# A nanobody against a VapC toxin: reading the interface

Our starting design was a nanobody, modelled against a VapC family toxin from a Verrucomicrobiota type II toxin-antitoxin system.

The target: MALPIPMNYLLDSCALLWLTDNPRRLSEPARRAVSEPAAAVHVSAVSAWELGIKVARKKLRLPRPVSEWFAEVCRRYALSELPVTGTLAAKSTELPQLHSDPFDRLLVASALEFGLTVITPDSHLSKYPNLKTLW

The starting nanobody: QVQLVESGGGLVQAGGSLRLSCTASGRTSSIYKMAWFRQAPGKEREFLATVFVGSDFTYYMDSVKGRFTISRDKGKNTVYLQMDSLKPEDTAVYYCTAGSRGGRYRVYWGQGTQVTVSS

Here is the predicted structure of the unmutated complex.
């Protein structure tokens, strides 16, 4: 039996955190997207970095060190990790100057490079040309 | 390779209940979520509910929310669908599915079990 082509999503850091901490904080469309059997859900290495900074600054607590937590949630929810390459980082600087947060710019660059729909509560991301978002 | 076997289907009167079971065998360690679908005659397959293997996260489509409950026996690689307040519209073949990531993403399907709800 031929396998279906999976739907391709990329979680932002907030959606990743809510998926693991309290999924009811996700919007109904976001919850459905991660639950569909054929959905492929990605997470960027940039989210581990962003959340790790918040933990180091005491602005977020996780049940274990961030590197262990990130590996575990990727395994538990079958999340596909996207690395941040030098080429991708450079492309993020070429995006329109719609906002300044480098974590968001890296996430957007990743989504555009791989044709992913970003699951995000941040309506500002939808302003990027050719970027699909879902919330 | 993962094999899924559903059981528990049958004939029930409207308002009644049934509990479906689906047991996974084979290379089950790579299963990360299990779900239920159904297909009524002449209709497309309908997604109903999902449970993740590694957490308590569940999701239900509105058509069954509040009437159906998905659950799992962690020790037996078995997922259940408790169906309460059954209606004739719930008559369908019910399918179990499993998402697996043992190197590449795959979705496995059971053969289905018939549920018939009589008025």
């Amino acid at each position: 039996m031929a396998l279906p082509i999976p739907m391709n999503y990329l979680l932002d850091s907030c959606a990743l955190l809510w998926l693991t901490d309290n999924p009811r904080r996700l919007s109904e469309p976001a919850r459905r997207a991660v639950s569909e059997p054929a959905a492929a859900v990605h997470v960027s290495a940039v989210s581990a970095w962003e959340l790790g900074i918040k933990v180091a600054r005491k602005k977020l607590r996780l049940p274990r060190p961030v590197s262990e937590w990130f590996a575990e949630v990727c395994r538990r929810y079958a999340l596909s990790e996207l690395p941040v390459t030098g080429t991708l980082a450079a492309k993020s600087t070429e995006l329109p100057q719609l906002h300044s947060d480098p974590f968001d710019r890296l996430l957007v660059a990743s989504a555009l490079e791989f044709g992913l729909t970003v699951i995000t509560p941040d309506s500002h991301l939808s302003k990027y040309p050719n970027l699909k978002t879902l919330w | 390779q993962v094999q899924l076997v559903e059981s528990g289907g049958g004939l029930v009167q409207a308002g009644g209940s049934l509990r479906l079971s689906c047991t996974a065998s084979g290379r089950t360690s790579s299963i990360y979520k299990m779900a239920w679908f159904r297909q009524a005659p002449g209709k497309e397959r309908e997604f109903l509910a999902t449970v993740f293997v590694g957490s308590d996260f569940t999701y239900y489509m509105d058509s069954v929310k509040g009437r159906f409950t998905i659950s799992r026996d962690k020790g037996k690689n078995t997922v259940y669908l408790q169906m309460d307040s059954l209606k004739p519209e719930d008559t369908a073949v019910y399918y179990c599915t499993a998402g697996s990531r043992g190197g590449r993403y795959r979705v496995y399907w059971g053969q289905g079990t018939q549920v018939t709800v009589s008025s």

Numbering runs sequentially along each chain, without an antibody scheme. All structures and binding effects here are computed estimates that would need confirming by experiment.

The nanobody sat across two target helices and their adjoining loops. Its T50, F57 and Y59 met the helix bearing E28 to S35, while its F52 and S55 touched Y77 on the other helix. Binder K33 hydrogen-bonded to the backbone of target V34 and E36, and binder F37, F47 and V107 gathered around target P37.

Each candidate carried one or two binder swaps and was compared with the parent, the best design up to that point.

## CDR2 and CDR3 across the two helices

We begin with F57I, in CDR2. Predicted verdict: a large loss. The phenylalanine had lain against target L19, P23, R31 and V34, and with isoleucine no reliable pose emerged. In this parent, the smaller, branched side chain may have been unable to cover that patch.

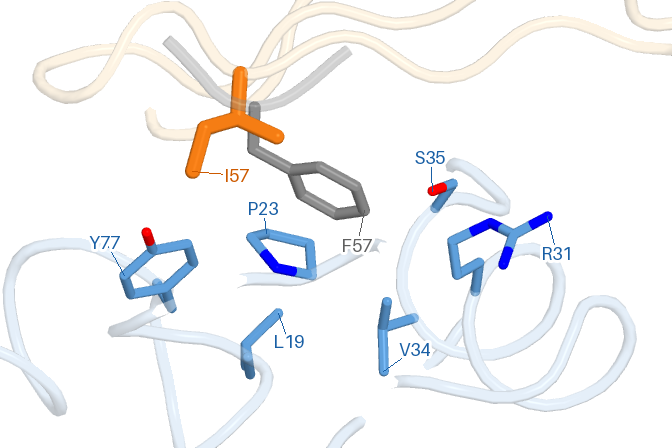
F57I, overlaid on the parent's pose near target L19, P23, R31 and V34, with the old side chain gray, the new one orange and target residues blue. Here and below, any dashes link polar atoms that lie close in one sampled model; the description keeps to bonds found in a majority of the models.

Within the binder, S55Y together with V107H sharply decreased predicted affinity. Serine had hydrogen-bonded to target Y77, and valine had rested on target P37 and A38. Both replacements were bulkier, so crowding was plausible, but without a trustworthy pose neither could be singled out.

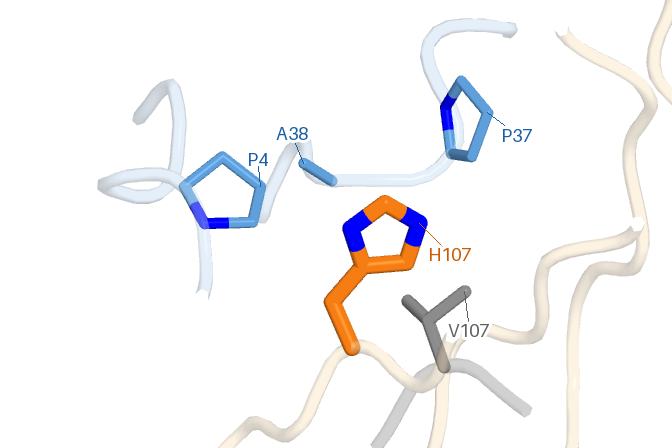
V107H beside target P4, P37 and A38.

It would seem that R101V, in CDR3, left predicted affinity lower. Arginine had leaned on target A78 and hydrogen-bonded to the backbone of L79. Valine only grazed A78, and binder S55 stopped nestling against target Y77. Reach and a hydrogen-bond donor probably mattered here.

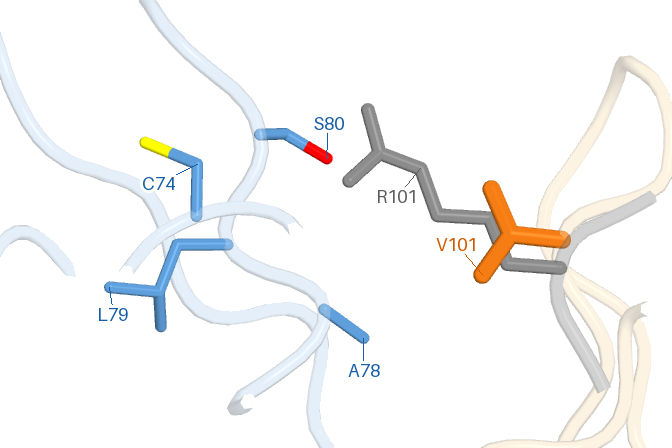
R101V with target A78, L79 and S80.

Basically, Y59E with R101W pushed predicted binding far downward. The tyrosine had hydrogen-bonded to target E28 while lying along R31, R32 and S35, and the arginine had held the backbone of target L79. Both were replaced at once and no dependable pose remained, so the cause stayed open.

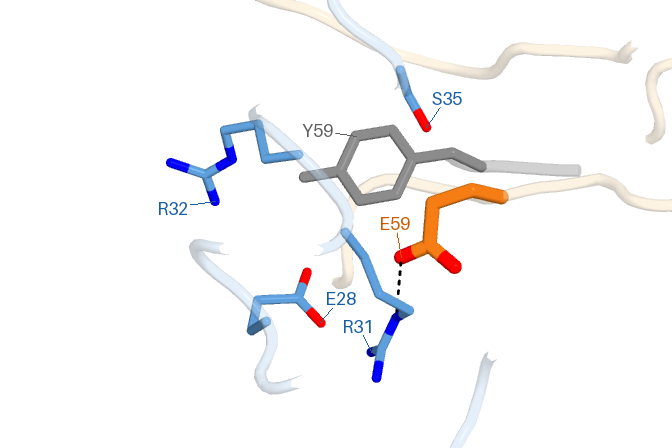
Y59E among target E28, R31, R32 and S35.

The G54S variant was predicted to leave this binder about as able to bind as before. Serine made fuller contact with target R76, which glycine had merely brushed, while binder F57 lost touch with target L19. Those changes may have offset each other. The starting design remained the parent.

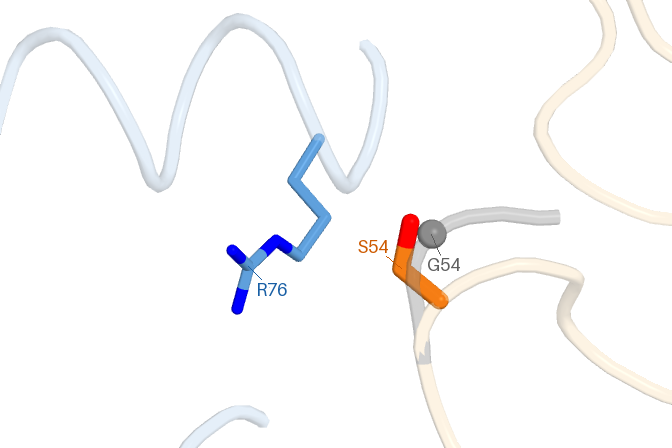
G54S next to target R76.

## CDR1 and CDR2 around target R75 to A78

Next came Y32R, in CDR1. Predicted verdict: a gain. Tyrosine had simply rested on target A78. Arginine kept that contact, reached target R75 and hydrogen-bonded to its backbone. Carbonyls near the end of a helix often welcome a positive donor, which may explain the benefit. Elsewhere, binder Y105 settled against target P37, and binder R101 lost its bond to target L79. This candidate became the parent.

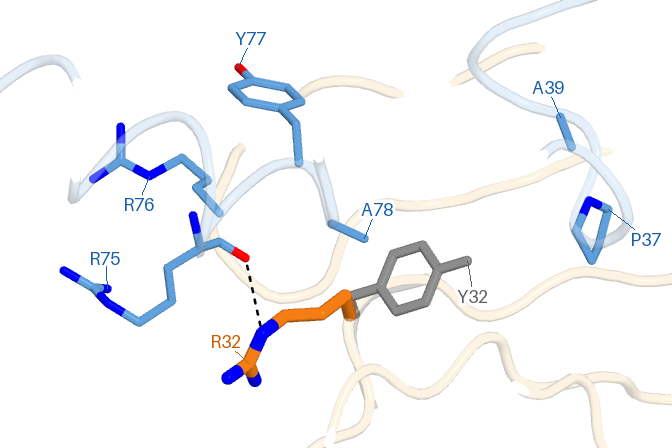
Y32R with target R75, R76, Y77 and A78.

Within the binder, the F52D change greatly decreased predicted affinity. The ring had sat against target S35 and Y77, bridging the two helices, and aspartate gave no credible pose. A short, charged group was presumably a poor substitute for that broad nonpolar surface.

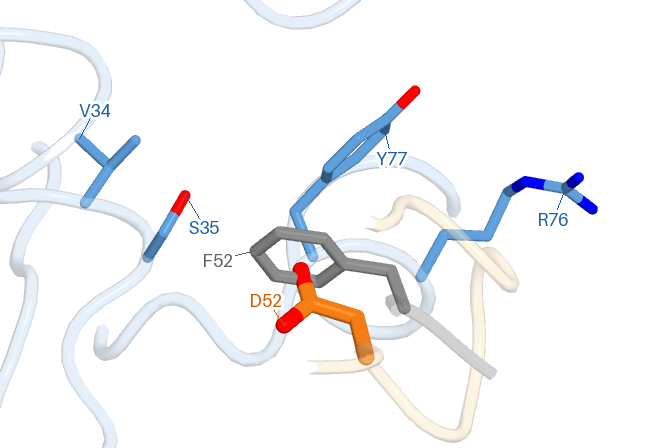
F52D near target V34, S35, R76 and Y77.

It would seem that G54Y with Y59E left predicted affinity lower. In this parent, the glycine backbone had hydrogen-bonded to target R76, whereas tyrosine only lay against it. Glutamate at 59 formed a salt bridge with target R31 but gave up the bond and contact with E28, a fellow acid. Binder R101 also lost a hydrogen bond to target S80. Whichever swap did the damage, a new salt bridge did not rescue the pair.

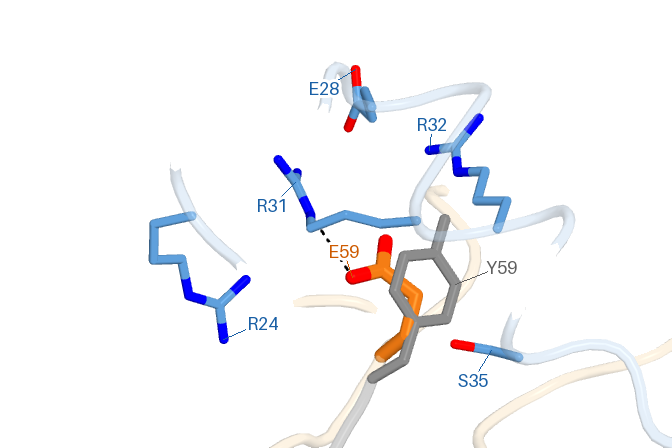
Y59E facing target E28, R31, R32 and S35.

## The target loop around P37

Basically, T50P with V107I pushed predicted binding steeply downward. Threonine had hydrogen-bonded to the backbone of target S35, and valine had touched target P37. Proline has no hydroxyl and can distort a strand, making it a natural suspect. Still, the pose was too uncertain to clear the larger isoleucine.

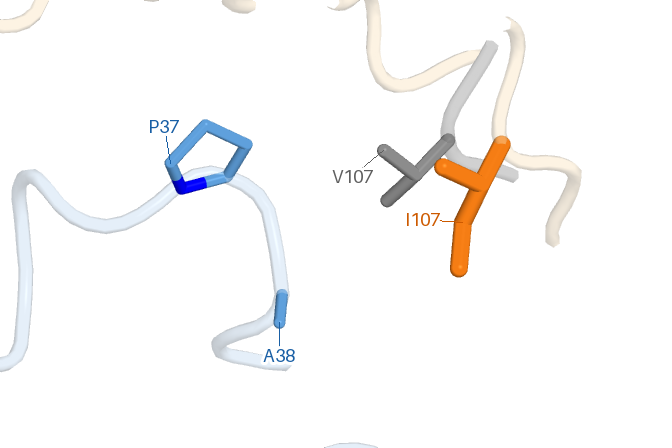
V107I, overlaid on the parent's pose beside target P37 and A38.

The variant carrying Y105W and R106T was predicted to leave this binder better able to bind. Like tyrosine, tryptophan hydrogen-bonded to the backbone of target P37, but it added a bond to the A39 backbone and spread over A39, A40 and A78. Those alanines may have offered a broad ring room to lie flat. Neither residue at 106 made steady contact, though an indirect effect was possible.

Binder K33 and S55 also gained bonds to the backbone of target A39 and R76, respectively, while binder R32 let go of target R75. Both swaps joined Y32R in the new parent.

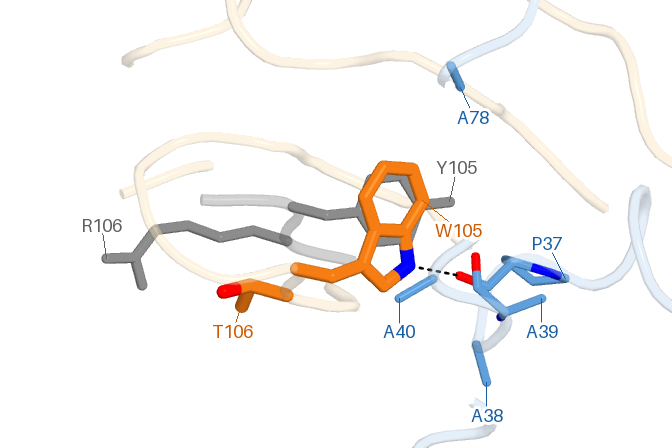
Y105W and R106T, with target P37, A38, A39, A40 and A78.

Then came K33V with Y59L. Predicted verdict: a large loss. Lysine had been hydrogen-bonding to the backbone of target V34, E36 and A39, and valine merely touched P37. Leucine kept only target S35 from the tyrosine's stretch of helix. A new salt bridge between binder D62 and target R31 did not compensate, and either swap could have been costly.

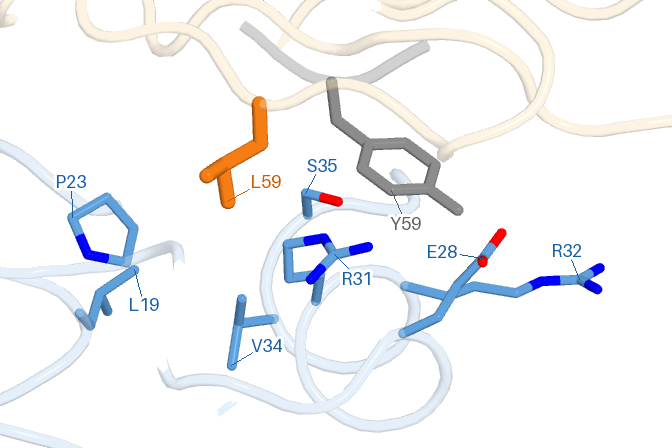
Y59L along target E28, R31, R32 and S35.

Within the binder, F52Y with R101P strongly decreased predicted affinity. Tyrosine kept target Y77 and added a hydrogen bond to the V34 backbone, but lost the phenylalanine's contacts with S35 and A78. Proline made no lasting contact where arginine had bonded to the backbone of target L79. That echoed R101V, although the tyrosine's share remained unknown.

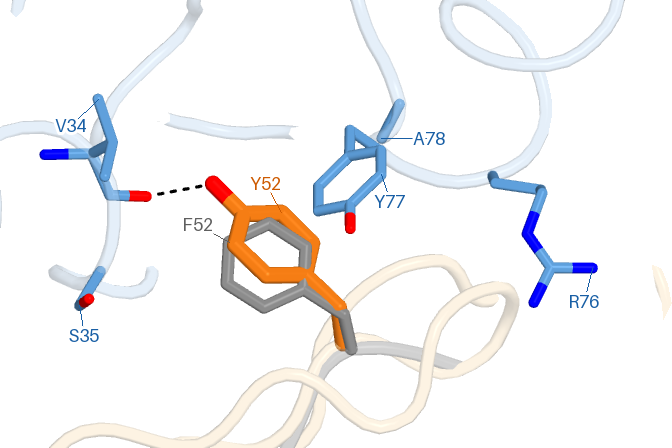
F52Y among target V34, S35, Y77 and A78.

It would seem that K33M left predicted affinity lower. Methionine touched target P37 but made none of the lysine's bonds to the backbone of V34, E36 and A39. Binder S55 also came away from target R76, and binder W105 from its snug fit on A39. Since methionine is nearly as long as lysine, this single swap pointed to the charged amino group as the important feature.

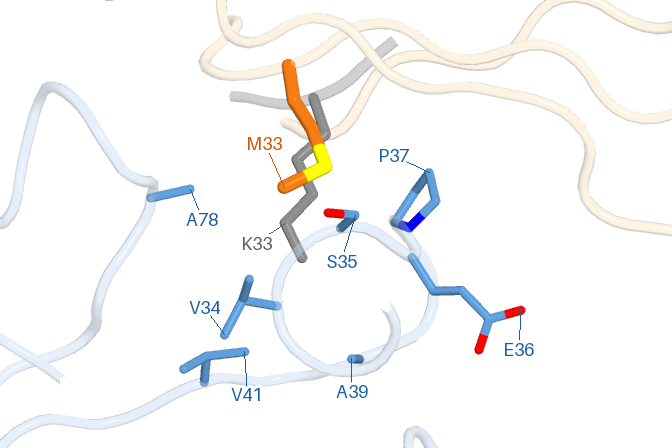
K33M beside target V34, E36, P37 and A39.

## CDR2 and CDR3 at the edges of the site

Basically, G54A with W105Y pushed predicted binding a long way downward. Alanine touched target R76 but lacked the backbone hydrogen bond that glycine had made. Tyrosine retreated to target P37, giving up the tryptophan's hold on A39, A40 and A78. This fitted a preference for the larger ring, but the accompanying alanine prevented a clean test.

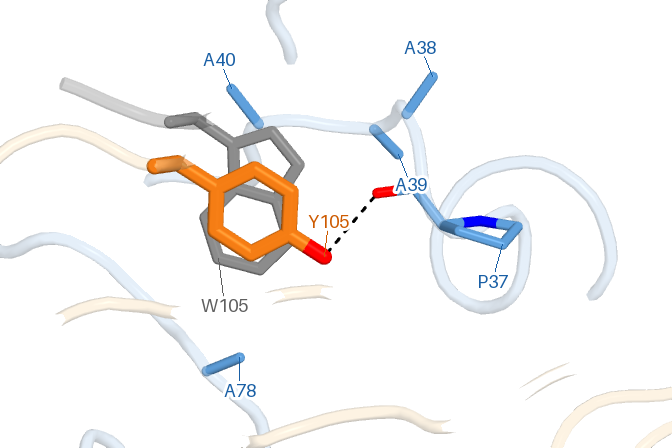
W105Y with target P37, A39, A40 and A78.

The F57I variant, made on the current parent, was predicted to leave this binder better able to bind. By now the phenylalanine was touching target P23 and Y77, no longer L19, R31 or V34. Isoleucine tucked against target R76 and Y77. Binder K33, F47 and F52 gained contacts with target P37, R32 and V34, respectively, while binder S55, Y59 and W105 each shed one.

So the swap that had been so costly in the starting design was kept here. The intervening swaps had perhaps shifted the fit enough to suit a compact side chain, though the contacts alone did not settle why.

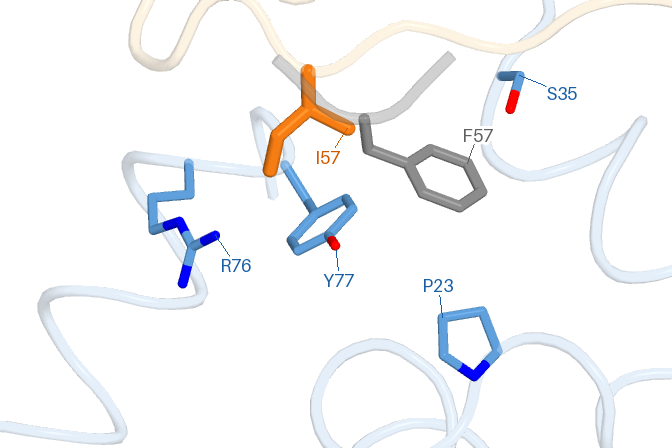
F57I near target P23, R76 and Y77.

## What this target wants from a binder

The best design carried Y32R, F57I, Y105W and R106T. It had a confidently modelled interface and was predicted to bind far better than the start.

Its sequence: QVQLVESGGGLVQAGGSLRLSCTASGRTSSIRKMAWFRQAPGKEREFLATVFVGSDITYYMDSVKGRFTISRDKGKNTVYLQMDSLKPEDTAVYYCTAGSRGGRWTVYWGQGTQVTVSS

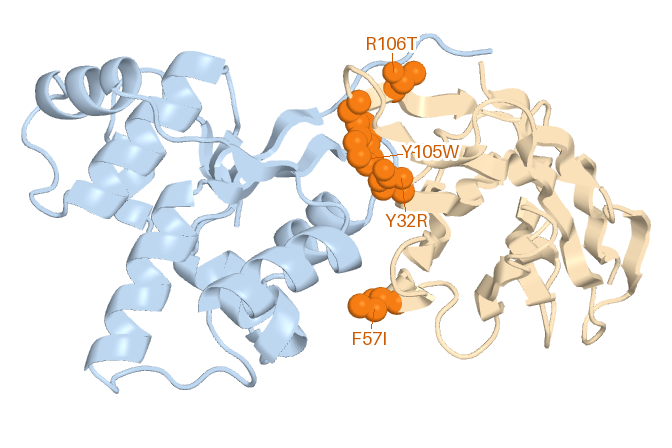
The whole final complex, with the target pale blue, the binder pale orange and side chains that differ from the start as orange spheres.

Above all, the predictions favored hydrogen bonds to the target's exposed backbone. Binder K33 served target V34, E36 and A39, binder T50 served S35, and binder R101 reached L79 or, in the final design, S80. Arginine was preferred to tyrosine at binder position 32, although its bond to target R75 did not persist.

Around those bonds, the predictions favored aromatic cover: binder F52 between target S35 and Y77, binder Y59 along the helix with its bond to target E28, and binder W105, introduced with T106, over target A39 and A40. Binder F37 and F47 cradled target P37 in both the starting and final designs. Position 54 did well with glycine and tolerated serine, while isoleucine at 57 helped only in the later setting.

They argued against nonpolar replacements at binder positions 33 and 101 and against aspartate at 52. More tentatively, since these came only in pairs, they disfavored proline at 50, extra bulk at 55 or 107, and giving up the tyrosine at 59, even for a salt bridge to this arginine-rich surface.